Designing a minibinder for an ArsR family regulator

The target is an ArsR family transcriptional regulator from Bacillota. Its site combines a helical surface with neighbouring strands and loops, and offers a mix of hydrophobic side chains, serines and lysines.

Target sequence: MDDKITQKKSDFLKALAHPTRLNILQSLREGERCVCEIIELVDAEQSNTSQHLSILKKKNILTSRKEGLKVIYRIKDDKIFLLLNLLEQLIASQMEESMDILENLKKRQMDANSGSRYLNPPHGS

Starting binder, a helical protein of 64 residues: GFSRAELIDIVAAVREAESDEERIAILRQLSRDDLIRLIAIAKKYFPDDPEMIEFIERYLRENF

This is the structural model for those sequences.
């Protein structure tokens, strides 16, 4: 793979690698918003949201325009949501595997805690 | 006066302005009381931009 493309992928992923920036993107899924609306949706009382908006804009993930006394932010390219949807699917698969492991551990603990002298087959998973 | 939400948007507009002339054109629209509230909002939501906050403070001192 070309070194330039690998570096661009890395820089793009780094721009996404913050919970606040992911929340900002989610707030814009259904359309453009002014800064006050983004702040309210992401962190109603305290915010470094303006820093994160600047980062996302500098990396060309968001764009903005002036509208009177407002700055309106929007997603520059909707393909980012395809990427985020796939990330969510990957995370969900990992969580499902972890839930299966936890469920099996609970079954072993319940069998041990019952104090059963009988060899009871474990319940299905 | 302006609401809290409107003042948040106004601070963002001052930050995004491309010149001091544009910043002044925005700030000129605000009363003294709204400028005082704007500074408080800028300190709360934009604390990483002290130069902008100083600009607004200087405008208030020089015009009121």
């Amino acid at each position: 793979m070309d070194d330039k493309i690998t570096q661009k992928k890395s820089d793009f992923l780094k721009a996404l690698a913050h919970p606040t920036r992911l929340n900002i993107l989610q707030s814009l899924r259904e359309g453009e918003r002014c800064v006050c609306e983004i702040i309210e949706l992401v962190d109603a009382e305290q915010s470094n949201t303006s820093q994160h908006l600047s980062i996302l804009k500098k990396k060309n993930i968001l764009t903005s325009r002036k509208e009177g006394l407002k700055v309106i932010y929007r997603i520059k390219d909707d393909k980012i949501f395809l990427l985020l949807n796939l990330l969510e699917q990957l995370i969900a698969s990992q969580m499902e595997e972890s839930m299966d492991i936890l469920e099996n551990l609970k079954k072993r603990q319940m069998d041990a805690n019952s104090g059963s002298r009988y060899l009871n087959p474990p319940h299905g998973s | 006066g302006f609401s809290r939400a409107e003042l948040i948007d106004i601070v963002a507009a001052v930050r995004e302005a491309e010149s001091d002339e544009e910043r002044i054109a925005i700030l000129r629209q605000l009363s003294r009381d709204d400028l005082i509230r704007l500074i408080a909002i800028a300190k709360k939501y934009f604390p990483d931009d002290p130069e902008m906050i100083e600009f607004i403070e200087r405008y208030l001192r020089e015009n009121f």

All structures and binding effects described here are computed, and none has been measured. Each design is made by editing the best binder so far, called the parent, and is compared with it.

1. Think of A13V/E18D as a predicted upgrade to binding. In the binder's first helix, A13 only grazes target L69 and V71, whereas the larger valine rests against L69 and K70. In the following loop, the shorter D18 forms a salt bridge with target K66, which E18 hardly contacts. Either gain could explain the result, and both edits pass into the new parent.

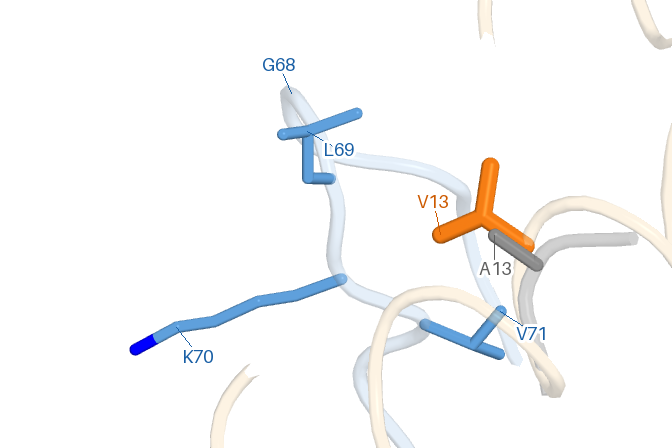
A13V beside target L69, K70 and V71, with the old side chain gray, the new one orange and target residues blue. Only one of the repeated predictions is pictured each time, with dashes for its possible hydrogen bonds; the description keeps to bonds found in a majority of the models.

2. Swap in I8G/E16I/K44F and the predicted binding ends up much weaker. The binder cannot be placed reliably, so we can reason only from the parent. There, I8 lies against target C36, E16 pairs with target K57, and K44 skims target S47. Losing both a hydrophobic contact and a charge pair is a plausible cause. The parent stays.

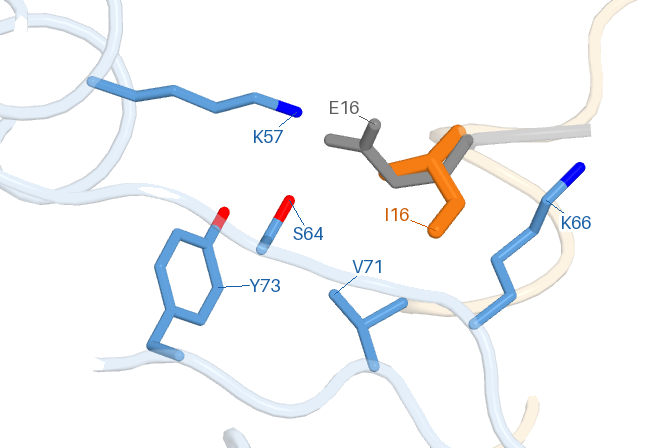
E16I, overlaid on the parent's pose, near target K57, K66 and V71.

3. Now, when it comes to A5M/D9E, modelled binding gets far worse. Binder position 5 still touches target C36. E9 keeps the hydrogen bonds that D9 makes to the backbone of target V35 and C36, and adds packing on V35. These contacts do not explain the drop, though longer side chains may fit poorly here. Neither edit is kept.

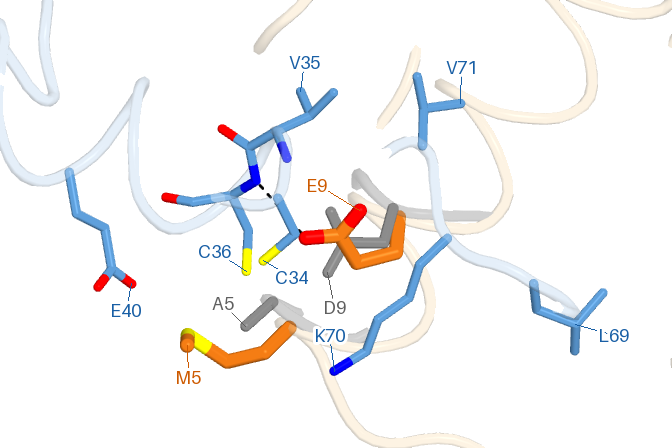
A5M/D9E around target C34, V35, C36 and K70.

4. In silico, V11A/P47A should raise affinity for the target. Binder position 11 has no lasting target contact before or after, and the loop edit removes only a faint touch on target S47. Binder D48 even loses a hydrogen bond to target S50. The gain may therefore come from the binder's own shape, since the contacts offer no reason. This design becomes the parent.

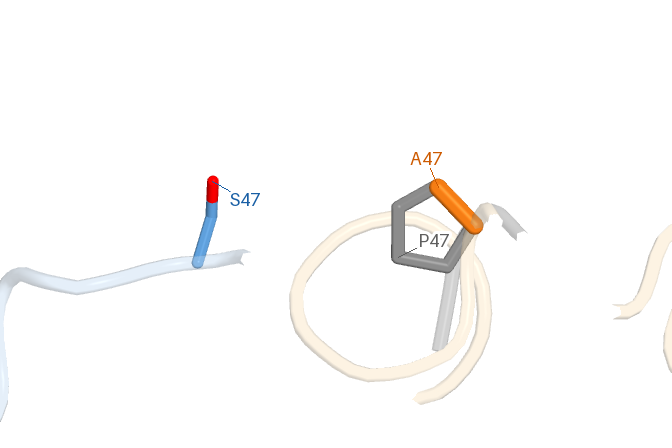
P47A near target S47.

5. Predicted binding under A5I/E16S is severely impaired. I5 meets target C36 as alanine does, but S16 loses the salt bridge to target K57 and scarcely reaches K66 and V71. New contacts elsewhere, including a salt bridge from binder R4 to target E40, do not compensate. Both the missing charge and the bulk at position 5 are suspects, and the edits are dropped.

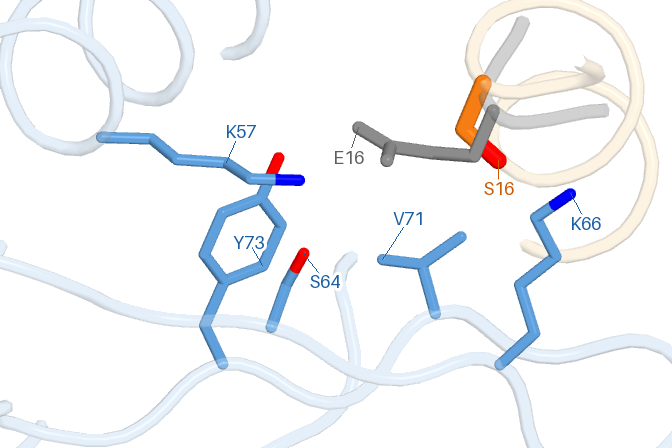
E16S facing target K57, K66 and V71.

6. When A12Y/E22W is introduced into the parent, computed binding is greatly weakened, and no dependable model of the complex emerges. The parent's small A12 nestles against target V35 and V71, where a tyrosine ring probably lacks room. In the second helix, tryptophan cannot replace the salt bridge from binder E22 to target K66. The parent is unchanged.

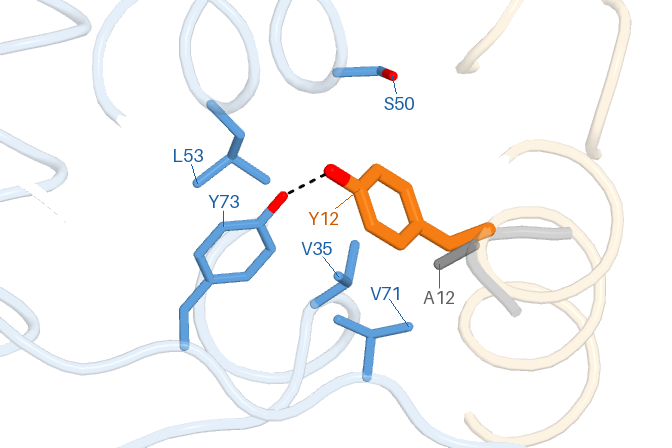
A12Y among target V35, L53, V71 and Y73.

7. Think of A12L/V13M as a large downgrade to predicted binding. Again the binder's placement is uncertain. In the parent, A12 and V13 together cover target V35, L69, K70 and V71. Both replacements remain hydrophobic, which suggests a problem of size or shape on this closely fitted face of the helix. Neither carries forward.

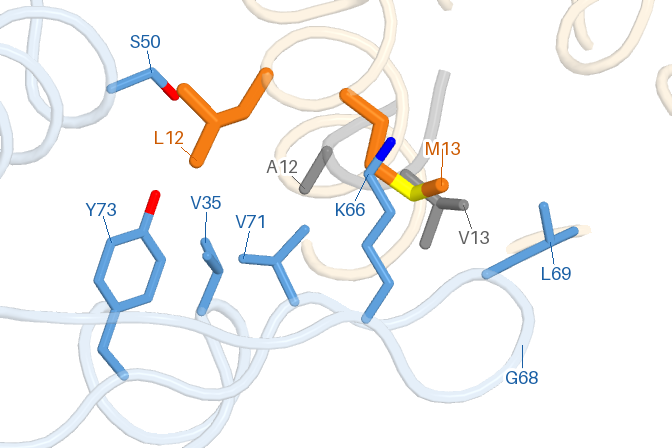
A12L/V13M with target V35, L69 and V71.

8. Swap in E16G/D18E and the design is expected to be a weaker binder. Glycine gives up the salt bridge to target K57 and the contacts with K66 and V71. E18 keeps its charge but fails to pair with target K66, as in the starting binder, so aspartate's geometry seems to suit this loop better. We keep the parent.

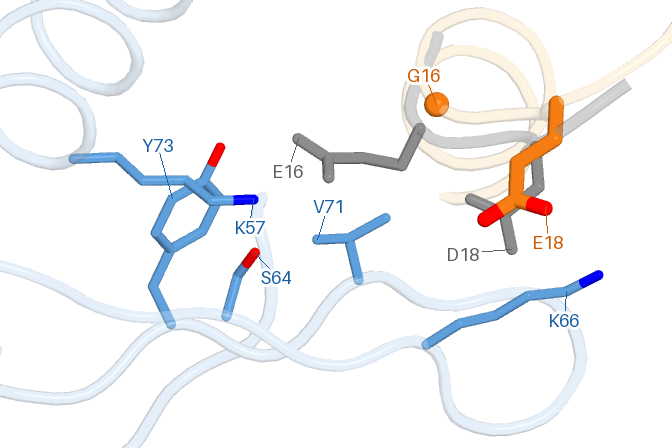
E16G/D18E near target K57, K66 and V71.

9. Now, when it comes to R15Q/K44S, predicted binding stays about where it was. Glutamine takes over arginine's hydrogen bond to target S50, and S44, like lysine, only brushes target S47. Binder E16 also gains a hydrogen bond to target Y73. Neither positive charge appears essential, but with no clear gain the parent stands.

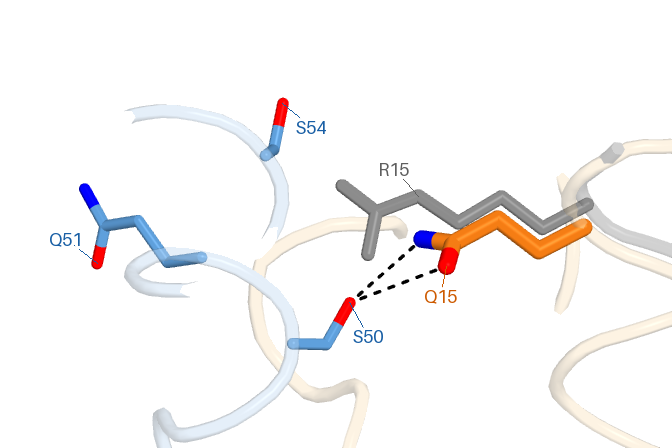
R15Q beside target S50, Q51 and S54.

10. In silico, A11V/E16M should lower affinity. Binder position 11 remains out of steady contact. Methionine lies along target R65, K66 and V71, but lacks glutamate's salt bridge to K57 and the backbone hydrogen bond to K66. Packing seems a poor substitute, although restoring V11 may also cost something. Both edits are set aside.

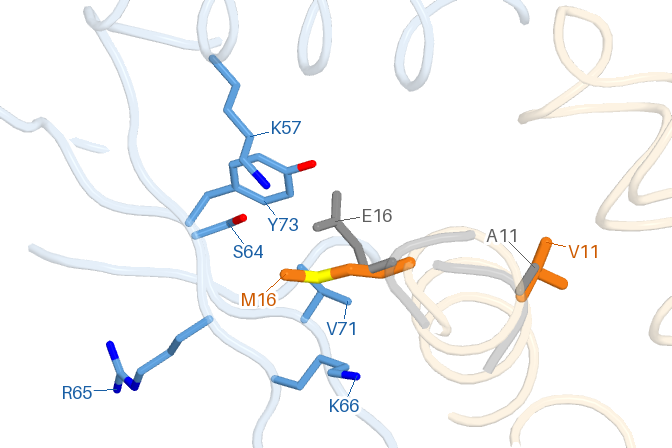
A11V/E16M with target K57, R65, K66 and V71.

11. Modelled binding under A5G/I26V/F46N is improved. G5 largely withdraws from target C36, while V26 keeps the second helix in touch with target L69. In a binder loop, N46 hydrogen-bonds to target S50, where phenylalanine only packs; binder R15 meanwhile trades its hydrogen bond to that serine for packing. A polar partner for the serine may help, as may less crowding at position 5. All three edits enter the parent.

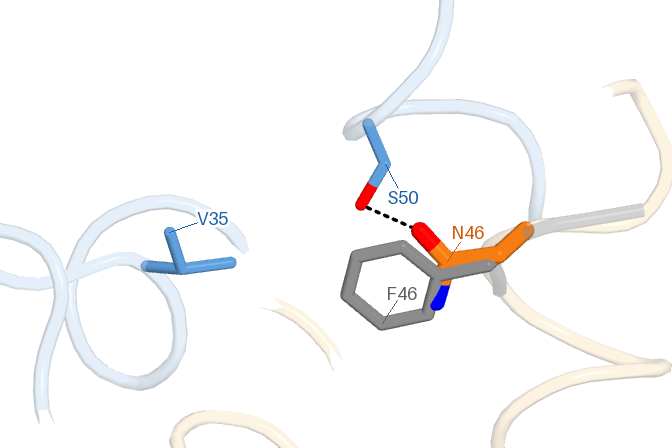
F46N near target V35 and S50.

12. When R15K is introduced into the parent, predicted binding is left essentially unchanged. Arginine leans on target S50, while lysine makes only glancing contact with S50 and S54. That packing apparently contributes little, and R15 remains.

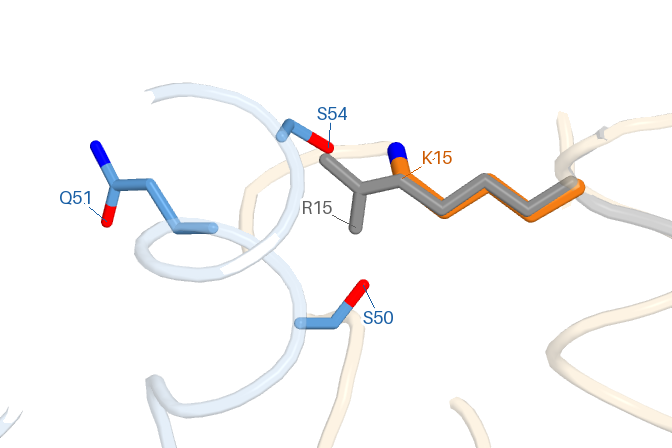
R15K beside target S50, Q51 and S54.

13. Think of E16M/N46F as a downgrade to computed binding. M16 holds on to target V71 but loses the polar links to K57, K66 and Y73. F46 returns to packing against target S50, and binder R15 supplies the hydrogen bond instead. Both edits replace a polar group with a nonpolar one, so they may share the cost. Neither is retained.

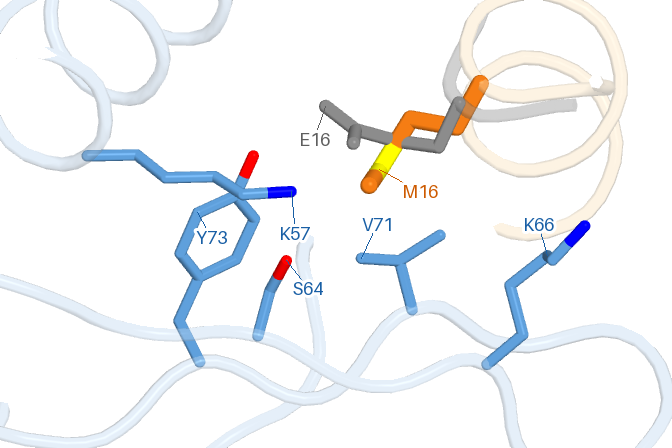
E16M facing target K57, K66, V71 and Y73.

14. Swap in Q29M and the design is predicted to bind much like the parent. From the second helix, methionine settles against target L69, which glutamine hardly reaches. Other binder residues already cover that leucine, perhaps leaving little to gain. The parent keeps Q29.

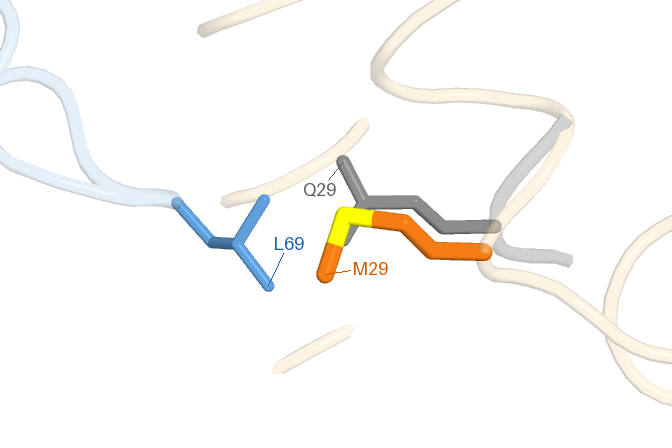
Q29M next to target L69.

15. Now, when it comes to F2Y/A12S/E22A, predicted binding gets much worse. Y2 still contacts target L69, and S12 still meets target V35 and V71, though it brings a hydroxyl to a hydrophobic patch. A22 loses the salt bridge to target K66, and binder D18 loses its own as well. The unpaired lysine and the cost of burying a hydroxyl are both plausible causes. The design is discarded.

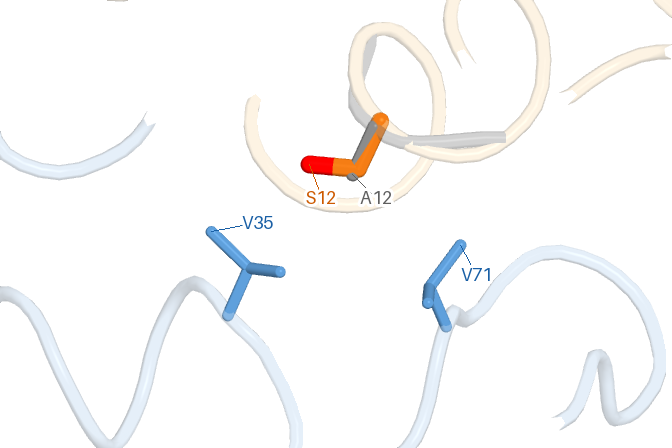
A12S against target V35 and V71.

16. In silico, F2Y/K44Q/D48G should reduce affinity. The ring at binder position 2 stays on target L69, and Q44 only skirts target S47 and N48. The clearest loss is the packing of binder D48 against target Q51. Glycine may also loosen that loop, but F2Y, shared with design 15, cannot be cleared. The parent stays.

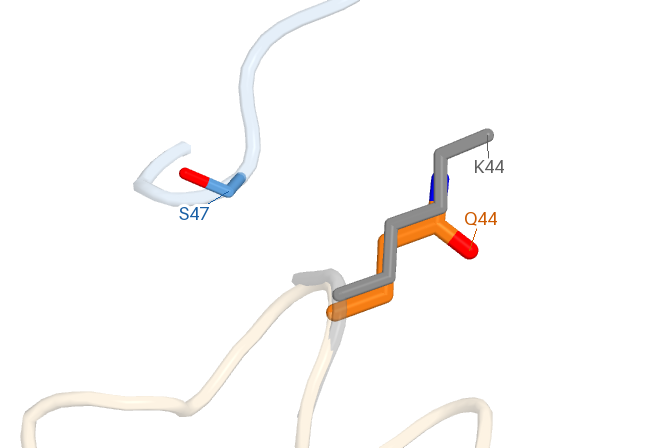
K44Q near target S47.

17. Binding under K44Y is predicted to improve. In the binder's third helix, lysine makes little contact with target S47, whereas tyrosine rests on it and hydrogen-bonds to the backbone of target E45. The rigid ring and its hydroxyl seem well matched to this target loop, even though binder R15 and N46 lose contacts with target S50. Here a single edit earns the credit, and it joins the parent.

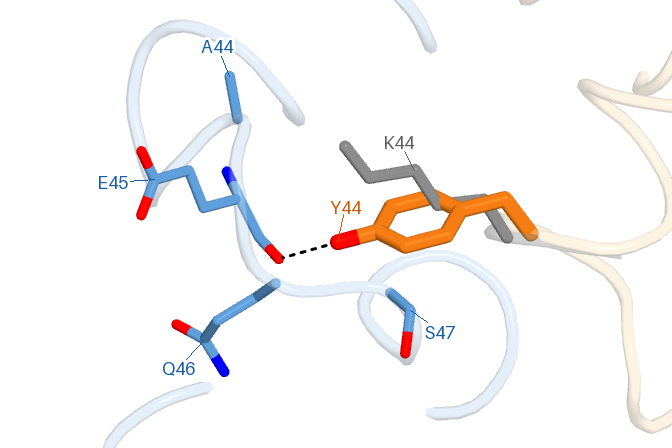
K44Y along target A44, E45, Q46 and S47.

18. When E16Q is introduced into the parent, modelled binding is weakened. Glutamine has nearly the shape of glutamate, stays against target V71, and hydrogen-bonds to target K57, S64 and Y73. However, it cannot form the salt bridge to K57, and it no longer packs against K66. This lone edit is the cleanest evidence that the negative charge matters, so take note of it alongside the earlier replacements. E16 is retained.

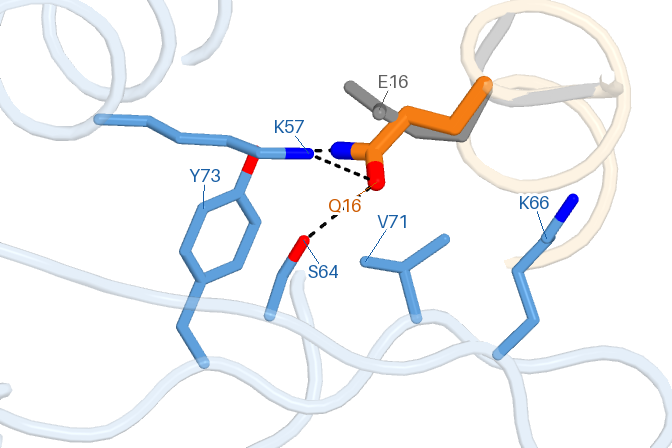
E16Q among target K57, S64, K66, V71 and Y73.

19. Think of G5I/N46Q as a steep downgrade to predicted binding. Both side chains gain contact, I5 with target C36 and Q46 with target S50. Yet binder D9 loses its hydrogen bond to the backbone of target V35, and binder Y44 loses its bond to target E45. Bulk at position 5 may push the binder out of place, which would also fit designs 3 and 5. Neither edit is kept.

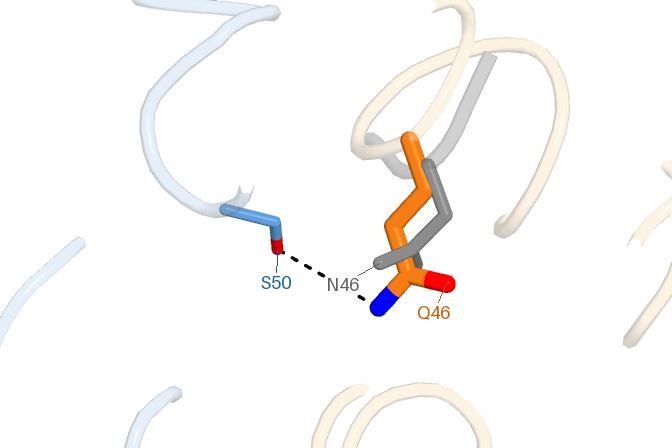
N46Q beside target S50.

The best binder overall is design 17, which carries A5G/V11A/A13V/E18D/I26V/K44Y/F46N/P47A and is predicted to bind far better than the starting binder.

Final sequence: GFSRGELIDIAAVVREADSDEERIAVLRQLSRDDLIRLIAIAKYYNADDPEMIEFIERYLRENF

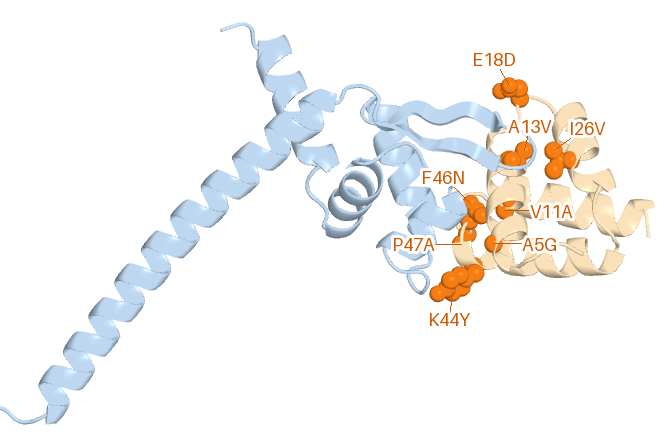
The final complex, with the target pale blue, the binder pale orange and side chains that differ from the start as orange spheres.

What does this target want? The predictions favor a first helix that sits close to its surface. Binder D9 hydrogen-bonds to the backbone of target V35 and C36, with binder I8 packed alongside. Alanine at binder position 12 and valine at 13 fit the patch around target V35, L69 and V71, while binder F2 and I10 help cover the leucine.

Around that core, the predictions favor acidic side chains opposite the target's lysines: binder E16 for K57, and binder D18 and E22 for K66. They also favor tyrosine at binder position 44, with binder Y45 and D48 resting on target I39 and Q51 respectively. Binder positions 15 and 29 tolerate the replacements tried.

The changes to avoid, by these predictions, are bulk at binder position 5, larger or polar residues at 12, and loss of the charge pairs. Single edits support E16 and Y44 directly, while the other preferences are inferred from contacts and from edits made together.